# Mutating a minibinder against a Nitrospirota DUF4810 domain-containing protein

The target was a DUF4810 domain-containing protein from Nitrospirota.

Target sequence: MIRRTIPRTAFCALLLSLATCGPSTHFYWGSYEDSLLTRHQNAGEQGESSAATMLATTINEAPTDGKHNVAPGVHADYGYLLFKQGKVDDAIAELQKEAALYPESQPLMYNMISRMQDRKTPEPQQGLEKKPAS

Starting binder: MKRELLEKVLDVVKNGDPNDPEVREEITELGDEIADEFDGDEDDFFDFLNLAARVAAADEGDDPETEKARKRLIKMLEEMLA

This is the structural model for those sequences.
Amino acid sequence: MIRRTIPRTAFCALLLSLATCGPSTHFYWGSYEDSLLTRHQNAGEQGESSAATMLATTINEAPTDGKHNVAPGVHADYGYLLFKQGKVDDAIAELQKEAALYPESQPLMYNMISRMQDRKTPEPQQGLEKKPAS
Amino acid sequence: MKRELLEKVLDVVKNGDPNDPEVREEITELGDEIADEFDGDEDDFFDFLNLAARVAAADEGDDPETEKARKRLIKMLEEMLA
Repeated sequence: MIRRTIPRTAFCALLLSLATCGPSTHFYWGSYEDSLLTRHQNAGEQGESSAATMLATTINEAPTDGKHNVAPGVHADYGYLLFKQGKVDDAIAELQKEAALYPESQPLMYNMISRMQDRKTPEPQQGLEKKPAS
Repeated sequence: MKRELLEKVLDVVKNGDPNDPEVREEITELGDEIADEFDGDEDDFFDFLNLAARVAAADEGDDPETEKARKRLIKMLEEMLA
């Protein structure tokens, strides 16, 4: 007849179930939404530069209390902006930080890195650095 | 781009439990497959992957910012299907 105090255990389990929906607001989003808005309102280098500053600040000001990691996607988006600035190695480093913080996203980050590394490899030279035809 | 793949990931994002690790892993796997076939604008490519990463990394479905990311991903997928 060892009821094992099931009513107490069940009651605690129910409370835990309700309480375990704790807020994902423990992510530190900082200025990420503003960075998206800025890029939509100011397409091109100006909006991208403002957004990069907002994301860099977000990363630098993220709490160090162990409860609020910088939000998922922040390092990746900052990395992409660095990539568009031609800072490919810095971009890859940010994507690696994203993958380390959020292992669930590793396949996506590695795909981004692979794409960025392909851009680093010389393509048929078509842009401003095209050699004169000889 | 394969419509079947887009429809599948859209279904998972809309109907899956965001707190289920298997749902989040499936979003990552399908997102990676979409990325391999992505032939659109590079900005859209990175936006898609970043949104998928944010949704897949979220550990609770009731964060307002996480919910915004999920809604944006749904909207982007629906636009790709339109």

Every structure described here, like every gain, loss or tie, was computed rather than measured.

## Trial 1: T28->R

The T28->R mutant was predicted to bind far less avidly than the starting design, which remained the template. On binder helix 2, T28 had hydrogen-bonded to the backbone of target E104 and rested against P107 and L108. The mutant could not be placed reliably, perhaps because a long, charged arginine did not fit where a compact threonine had.

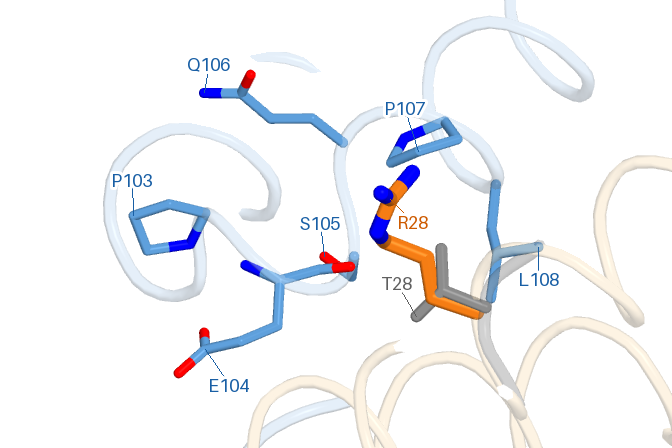
T28->R, overlaid on the template's pose near target E104, P107 and L108, with the old side chain gray, the new one orange and target residues blue. Only one of the repeated predictions is pictured each time, with dashes for its possible hydrogen bonds; some don't hold up in repeat predictions, and the text doesn't count them.

## Trial 2: L49->R

I'd call L49->R a heavy loser for predicted binding. The leucine, on binder helix 3, had lain against target M112, and no trustworthy complex emerged with arginine. Burying a charge at a hydrophobic contact was the likely cost.

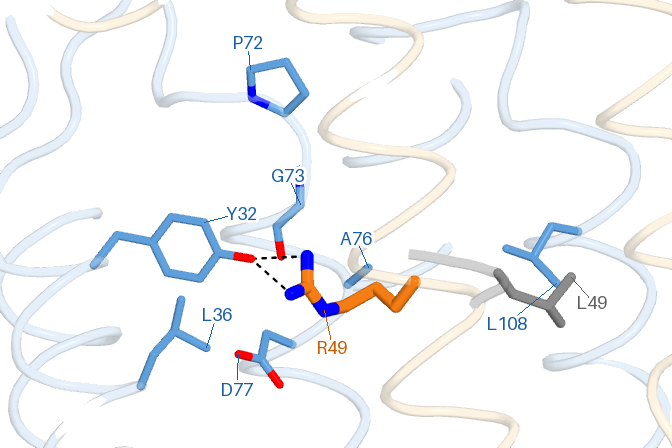
L49->R, with target Y32, L36, A76, D77 and L108.

## Trial 3: A35->L

In the A35->L variant, modelled recognition of the target was much poorer. A35, on binder helix 2, had only grazed target N111 and R115. The variant's position was uncertain, so I could only suspect that leucine needed more room than there was.

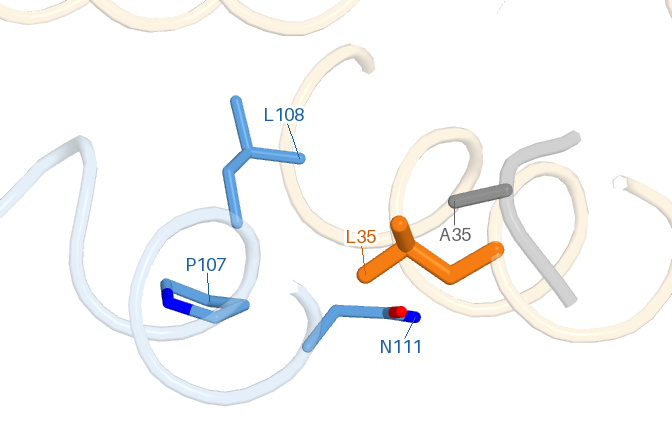
A35->L, overlaid on the template's pose beside target P107, L108 and N111.

## Trial 4: D43->W/A52->V

With D43->W/A52->V included, the binder was expected to fall far short of the template. On helix 3, D43 had hydrogen-bonded to and leaned on target Y80 while forming a salt bridge with K84; binder A52 had just brushed target L108. No dependable binding mode remained. Losing the aspartate's polar partners was a plausible cause, but the valine may have contributed.

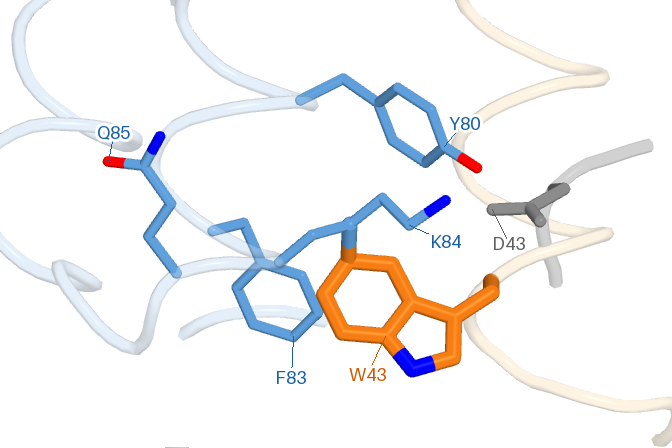
D43->W, with target Y80, F83, K84 and Q85.

## Trial 5: D62->E

The D62->E mutant was predicted to bind about as well as the template and was not kept. Either acid at this binder loop position only skimmed target P23, so the extra methylene probably had little to act on. Elsewhere, binder D43 came near the like-charged target E48.

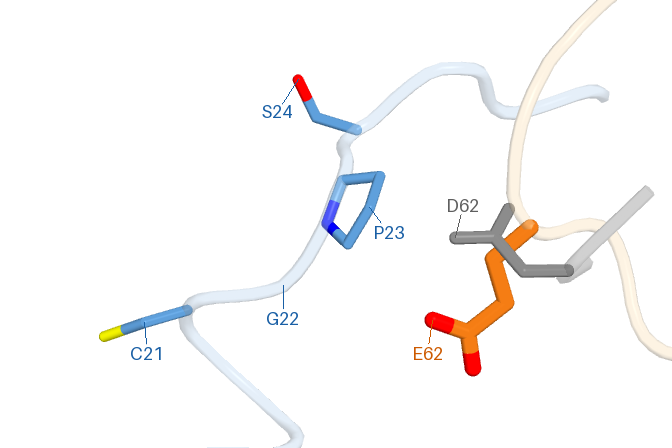
D62->E, with target C21, G22, P23 and S24.

## Trial 6: E42->I

I'd rate E42->I a major loss for computed binding. E42, on binder helix 3, had formed a salt bridge with target R119, which isoleucine could not replace. Without a credible model of the complex, I could not tell whether the missing charge or the β-branched shape, often awkward in a helix, mattered more.

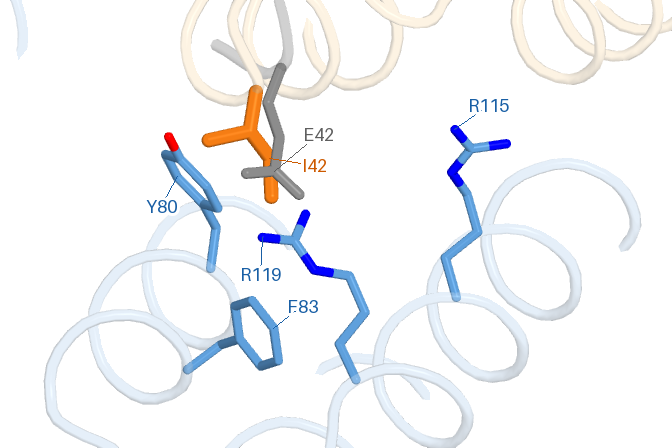
E42->I, with target Y80, F83, R115 and R119.

## Trial 7: A57->Y

In the A57->Y variant, predicted recognition was far poorer. The alanine, in a binder loop, had nestled against target P72 and Y102. The variant had no well-defined placement, possibly because that spot could not accommodate a rigid aromatic ring.

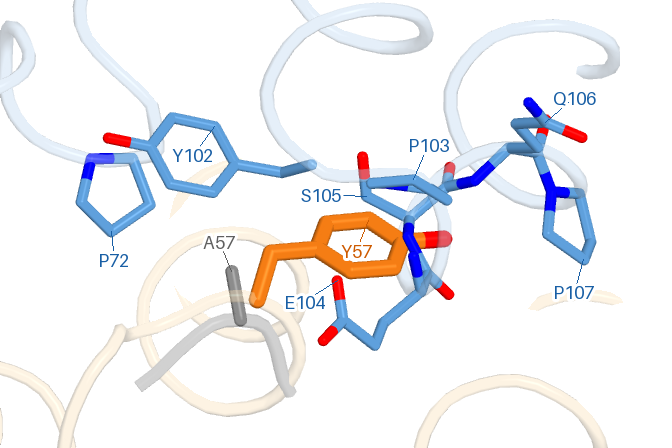
A57->Y, overlaid on the template's pose near target P72, Y102 and E104.

## Trial 8: G31->A/E65->M

With G31->A/E65->M included, the binder was expected to outbind the template, and both mutations were carried forward. On helix 2, A31 settled against target L108, which glycine had hardly reached. On helix 4, E65 had touched target W29 but sat near another acid, target E33; methionine packed against W29, Y32 and E33. Added nonpolar contact and relief of repulsion probably outweighed a lost salt bridge between binder R72 and target E33, though neither mutation was tested alone.

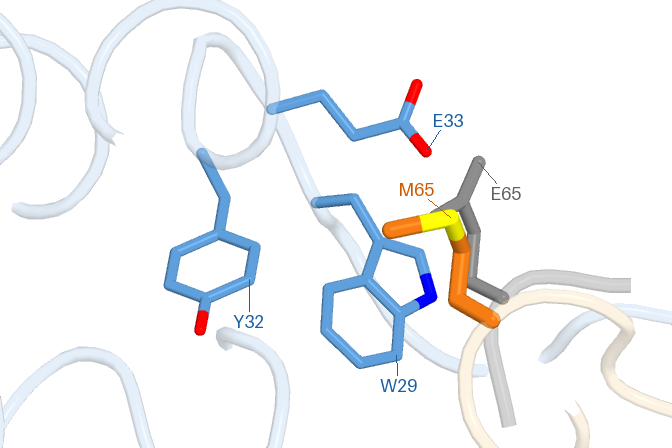
E65->M, with target W29, Y32 and E33.

## Trial 9: D43->Y/A57->I

The D43->Y/A57->I mutant was predicted to bind less avidly than the new template. Binder Y43 lay against target Y80 and K84 but gave up the aspartate's hydrogen bonds and salt bridge. Binder I57 kept alanine's partners, target P72 and Y102, while binder T28 lost its hydrogen bond to target E104. Packing seemed a poor substitute for polar bonds at position 43, although isoleucine's bulk could also have hurt.

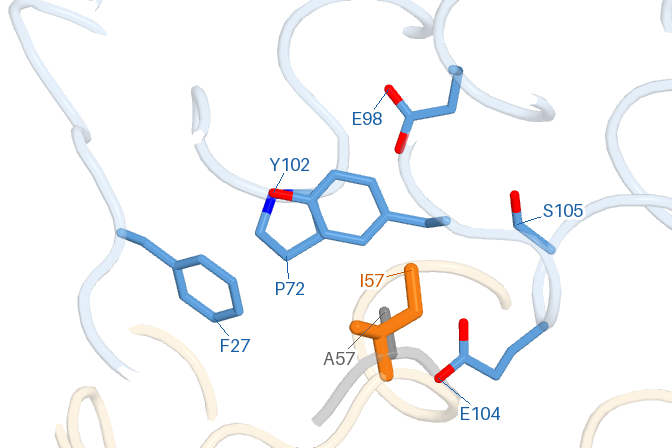
A57->I near target P72, Y102 and E104, with the old binder overlaid on the new pose.

## Trial 10: A35->W/F46->K

I'd call A35->W/F46->K a loser for predicted binding, by a wide margin. F46, on binder helix 3, had packed against target Y80, M112 and M116, whereas binder A35 had scarcely met the target. No convincing complex was found. A charge in that hydrophobic patch, crowding by tryptophan, or both could have been responsible.

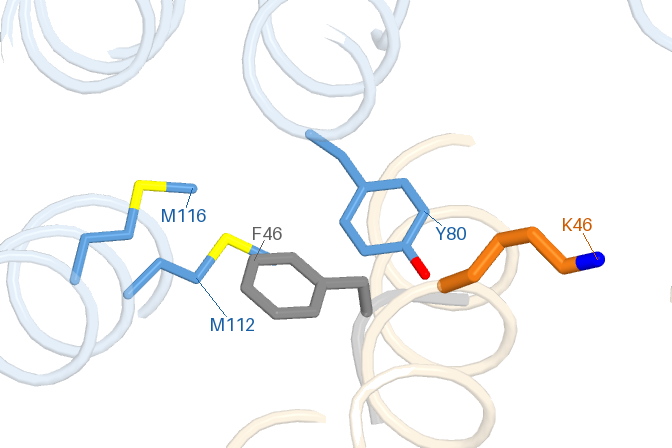
F46->K, with target Y80, M112 and M116.

## Trial 11: E42->D/T66->I

In the E42->D/T66->I variant, computed recognition was better, making it the template. The shorter acid kept the salt bridge to target R119, added one to R115 and touched Y80. On binder helix 4, I66 packed against target F27 and W29, rings that threonine had only brushed. Either the extra charge pair or the hydrophobic contact could explain the gain.

Elsewhere, the backbone of binder G40 gained a hydrogen bond to target R115, and binder F45 met target N111. Binder T28 lost its bond to target E104, and binder A31 its packing against target L108.

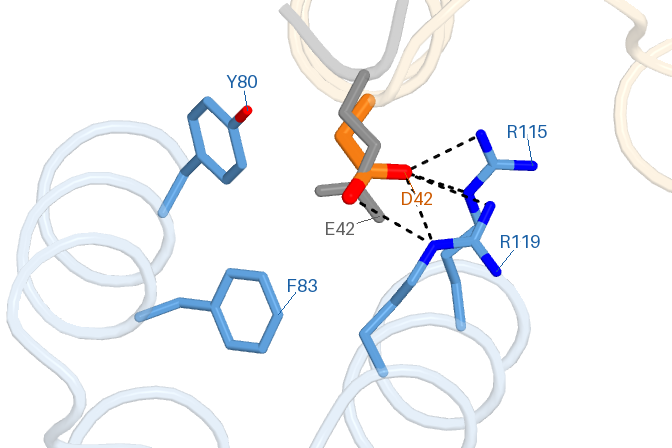
E42->D, with target Y80, F83, R115 and R119.

## Trial 12: A52->Q/D59->Q

Carrying A52->Q/D59->Q, the binder was expected to underperform the template badly. Q52, like alanine, made only glancing contact with target L108, and binder loop residue 59 shifted from the fringes of target H26 and F27 to that of E104. Binder G40 and F45 lost their newly gained contacts, but these changes did not readily explain so large a drop.

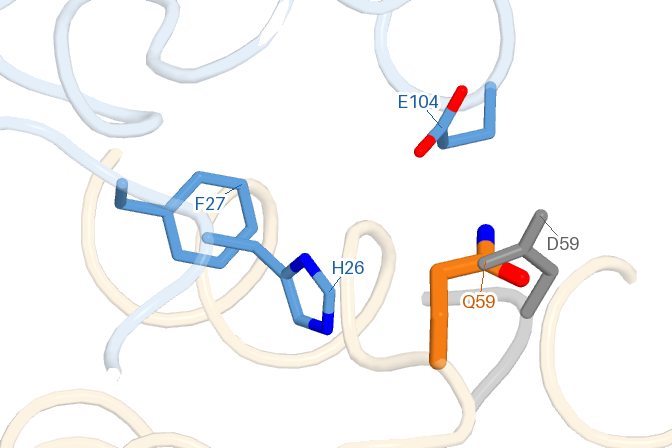
D59->Q, with target H26, F27 and E104.

## Trial 13: F46->V/A57->M

The F46->V/A57->M mutant was modelled as binding less avidly than the template. Phenylalanine had spanned target Y80, M112, R115 and M116; valine reached only Y80. Methionine extended beyond target P72 to Y102 and E104, and binder L49 and R54 also gained contacts, but binder N50 lost its hold on target G73. I suspected the uncovered hydrophobic patch, though the methionine could not be cleared.

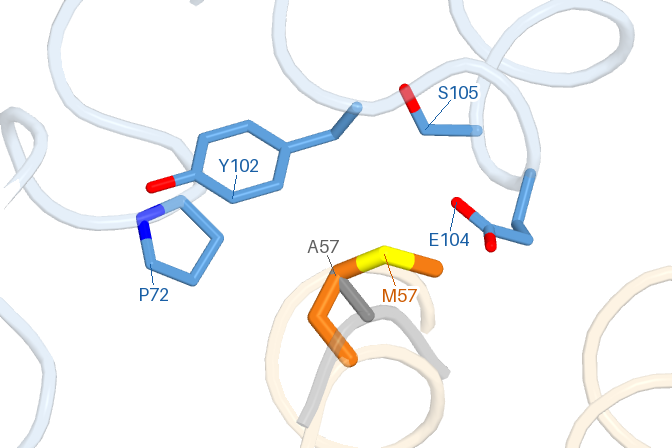
A57->M, with target P72, Y102, E104 and S105.

## Trial 14: D32->G/F45->Y

I'd call D32->G/F45->Y neutral for predicted binding, and the template stood. On binder helix 2, positions 32 and 36 both lost hydrogen bonds to target N111, while A31 and A35 gained packing. On helix 3, Y45 hydrogen-bonded to the backbone of target N111 and still lay against R115, but no longer against M112. The gains and losses apparently cancelled.

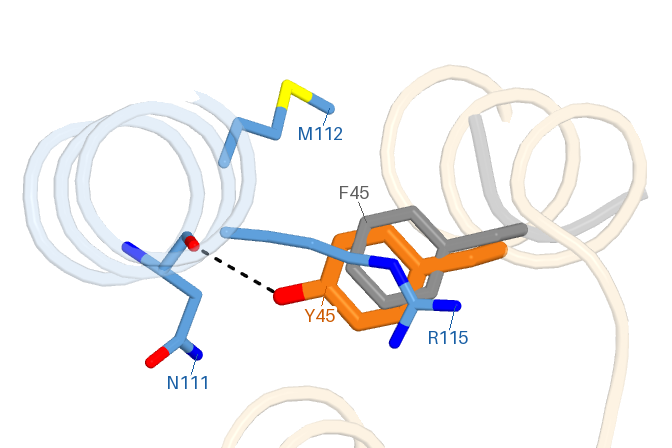
F45->Y, with target N111, M112 and R115.

## Trial 15: D42->F/F45->W

In the D42->F/F45->W variant, predicted recognition was intact but no better, so neither mutation was kept. Binder F42 traded both salt bridges for packing against target Y80, F83 and R115, and binder W45 retained target N111, M112 and R115 as partners. Elsewhere in the binder, D36, G40 and D43 lost hydrogen bonds, T28 regained one, and D32 and F46 added packing. Aromatic surface may have compensated for the missing charge.

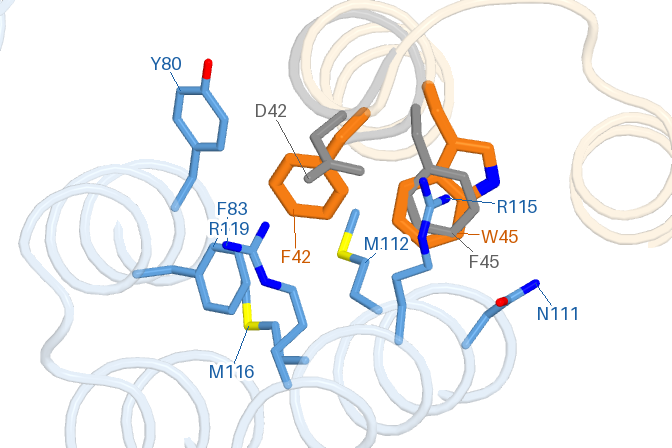
D42->F/F45->W, with target Y80, F83, N111, M112, R115 and R119.

## Trial 16: R54->Q

With R54->Q included, the binder was expected to outbind the template, and the mutation was kept. On helix 3, arginine had hydrogen-bonded to target Y32 and contacted W29, P72 and G73. Glutamine let go of W29, kept the rest and added a hydrogen bond to the P72 backbone. The shorter, neutral amide probably suited this target loop better, even though binder D43 drew near target E48.

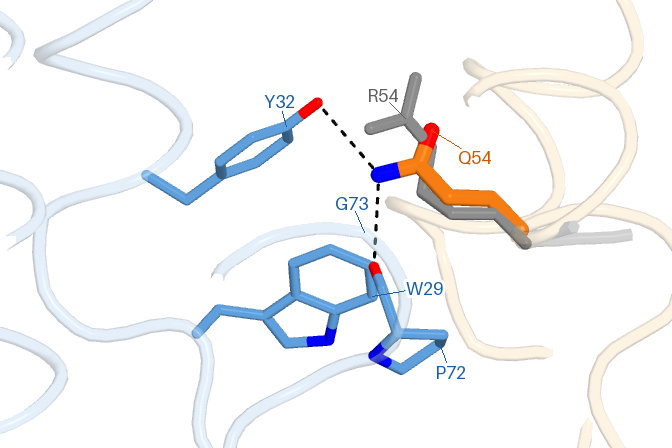
R54->Q, with target W29, Y32, P72 and G73.

## The resulting design and what the target wants

The best design carried G31->A/E42->D/R54->Q/E65->M/T66->I. It was predicted to bind far better than the start, with a confidently modelled interface.

Final binder: MKRELLEKVLDVVKNGDPNDPEVREEITELADEIADEFDGDDDDFFDFLNLAAQVAAADEGDDPMIEKARKRLIKMLEEMLA

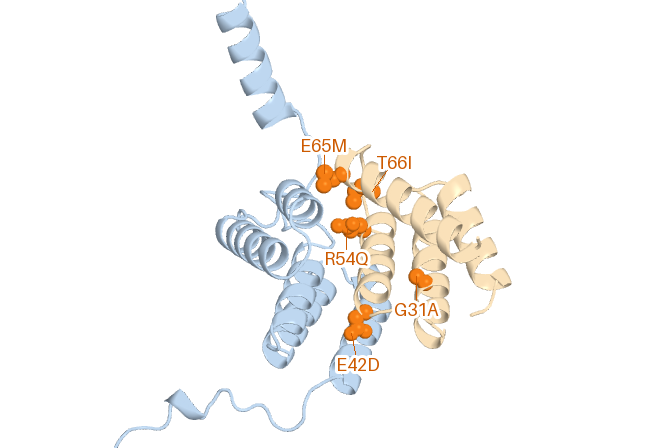
The whole final complex, with the target pale blue, the binder pale orange and side chains that differ from the start as orange spheres.

The predictions favored a hydrophobic center on binder helix 3: an aromatic residue at 45, phenylalanine at 46 and leucine at 49, gathered around target M112. Beside it they favored aspartate at 43 for target Y80 and K84, and aspartate at 42 for target R115 and R119, although phenylalanine there was tolerated alongside binder W45.

Further along, the preferred binder offered glutamine at 54 to target Y32 and P72, and nonpolar M65 and I66 to the aromatic patch around target W29, though those two each arrived with another mutation. Hydrogen bonds from binder D32 and D36 to target N111 appeared replaceable.

The predictions disfavored arginine at binder positions 28 and 49, isoleucine at 42, and enlargement of A35 or A57. Replacing D43, F46 or A52 also fared poorly, though those changes were only tested in pairs.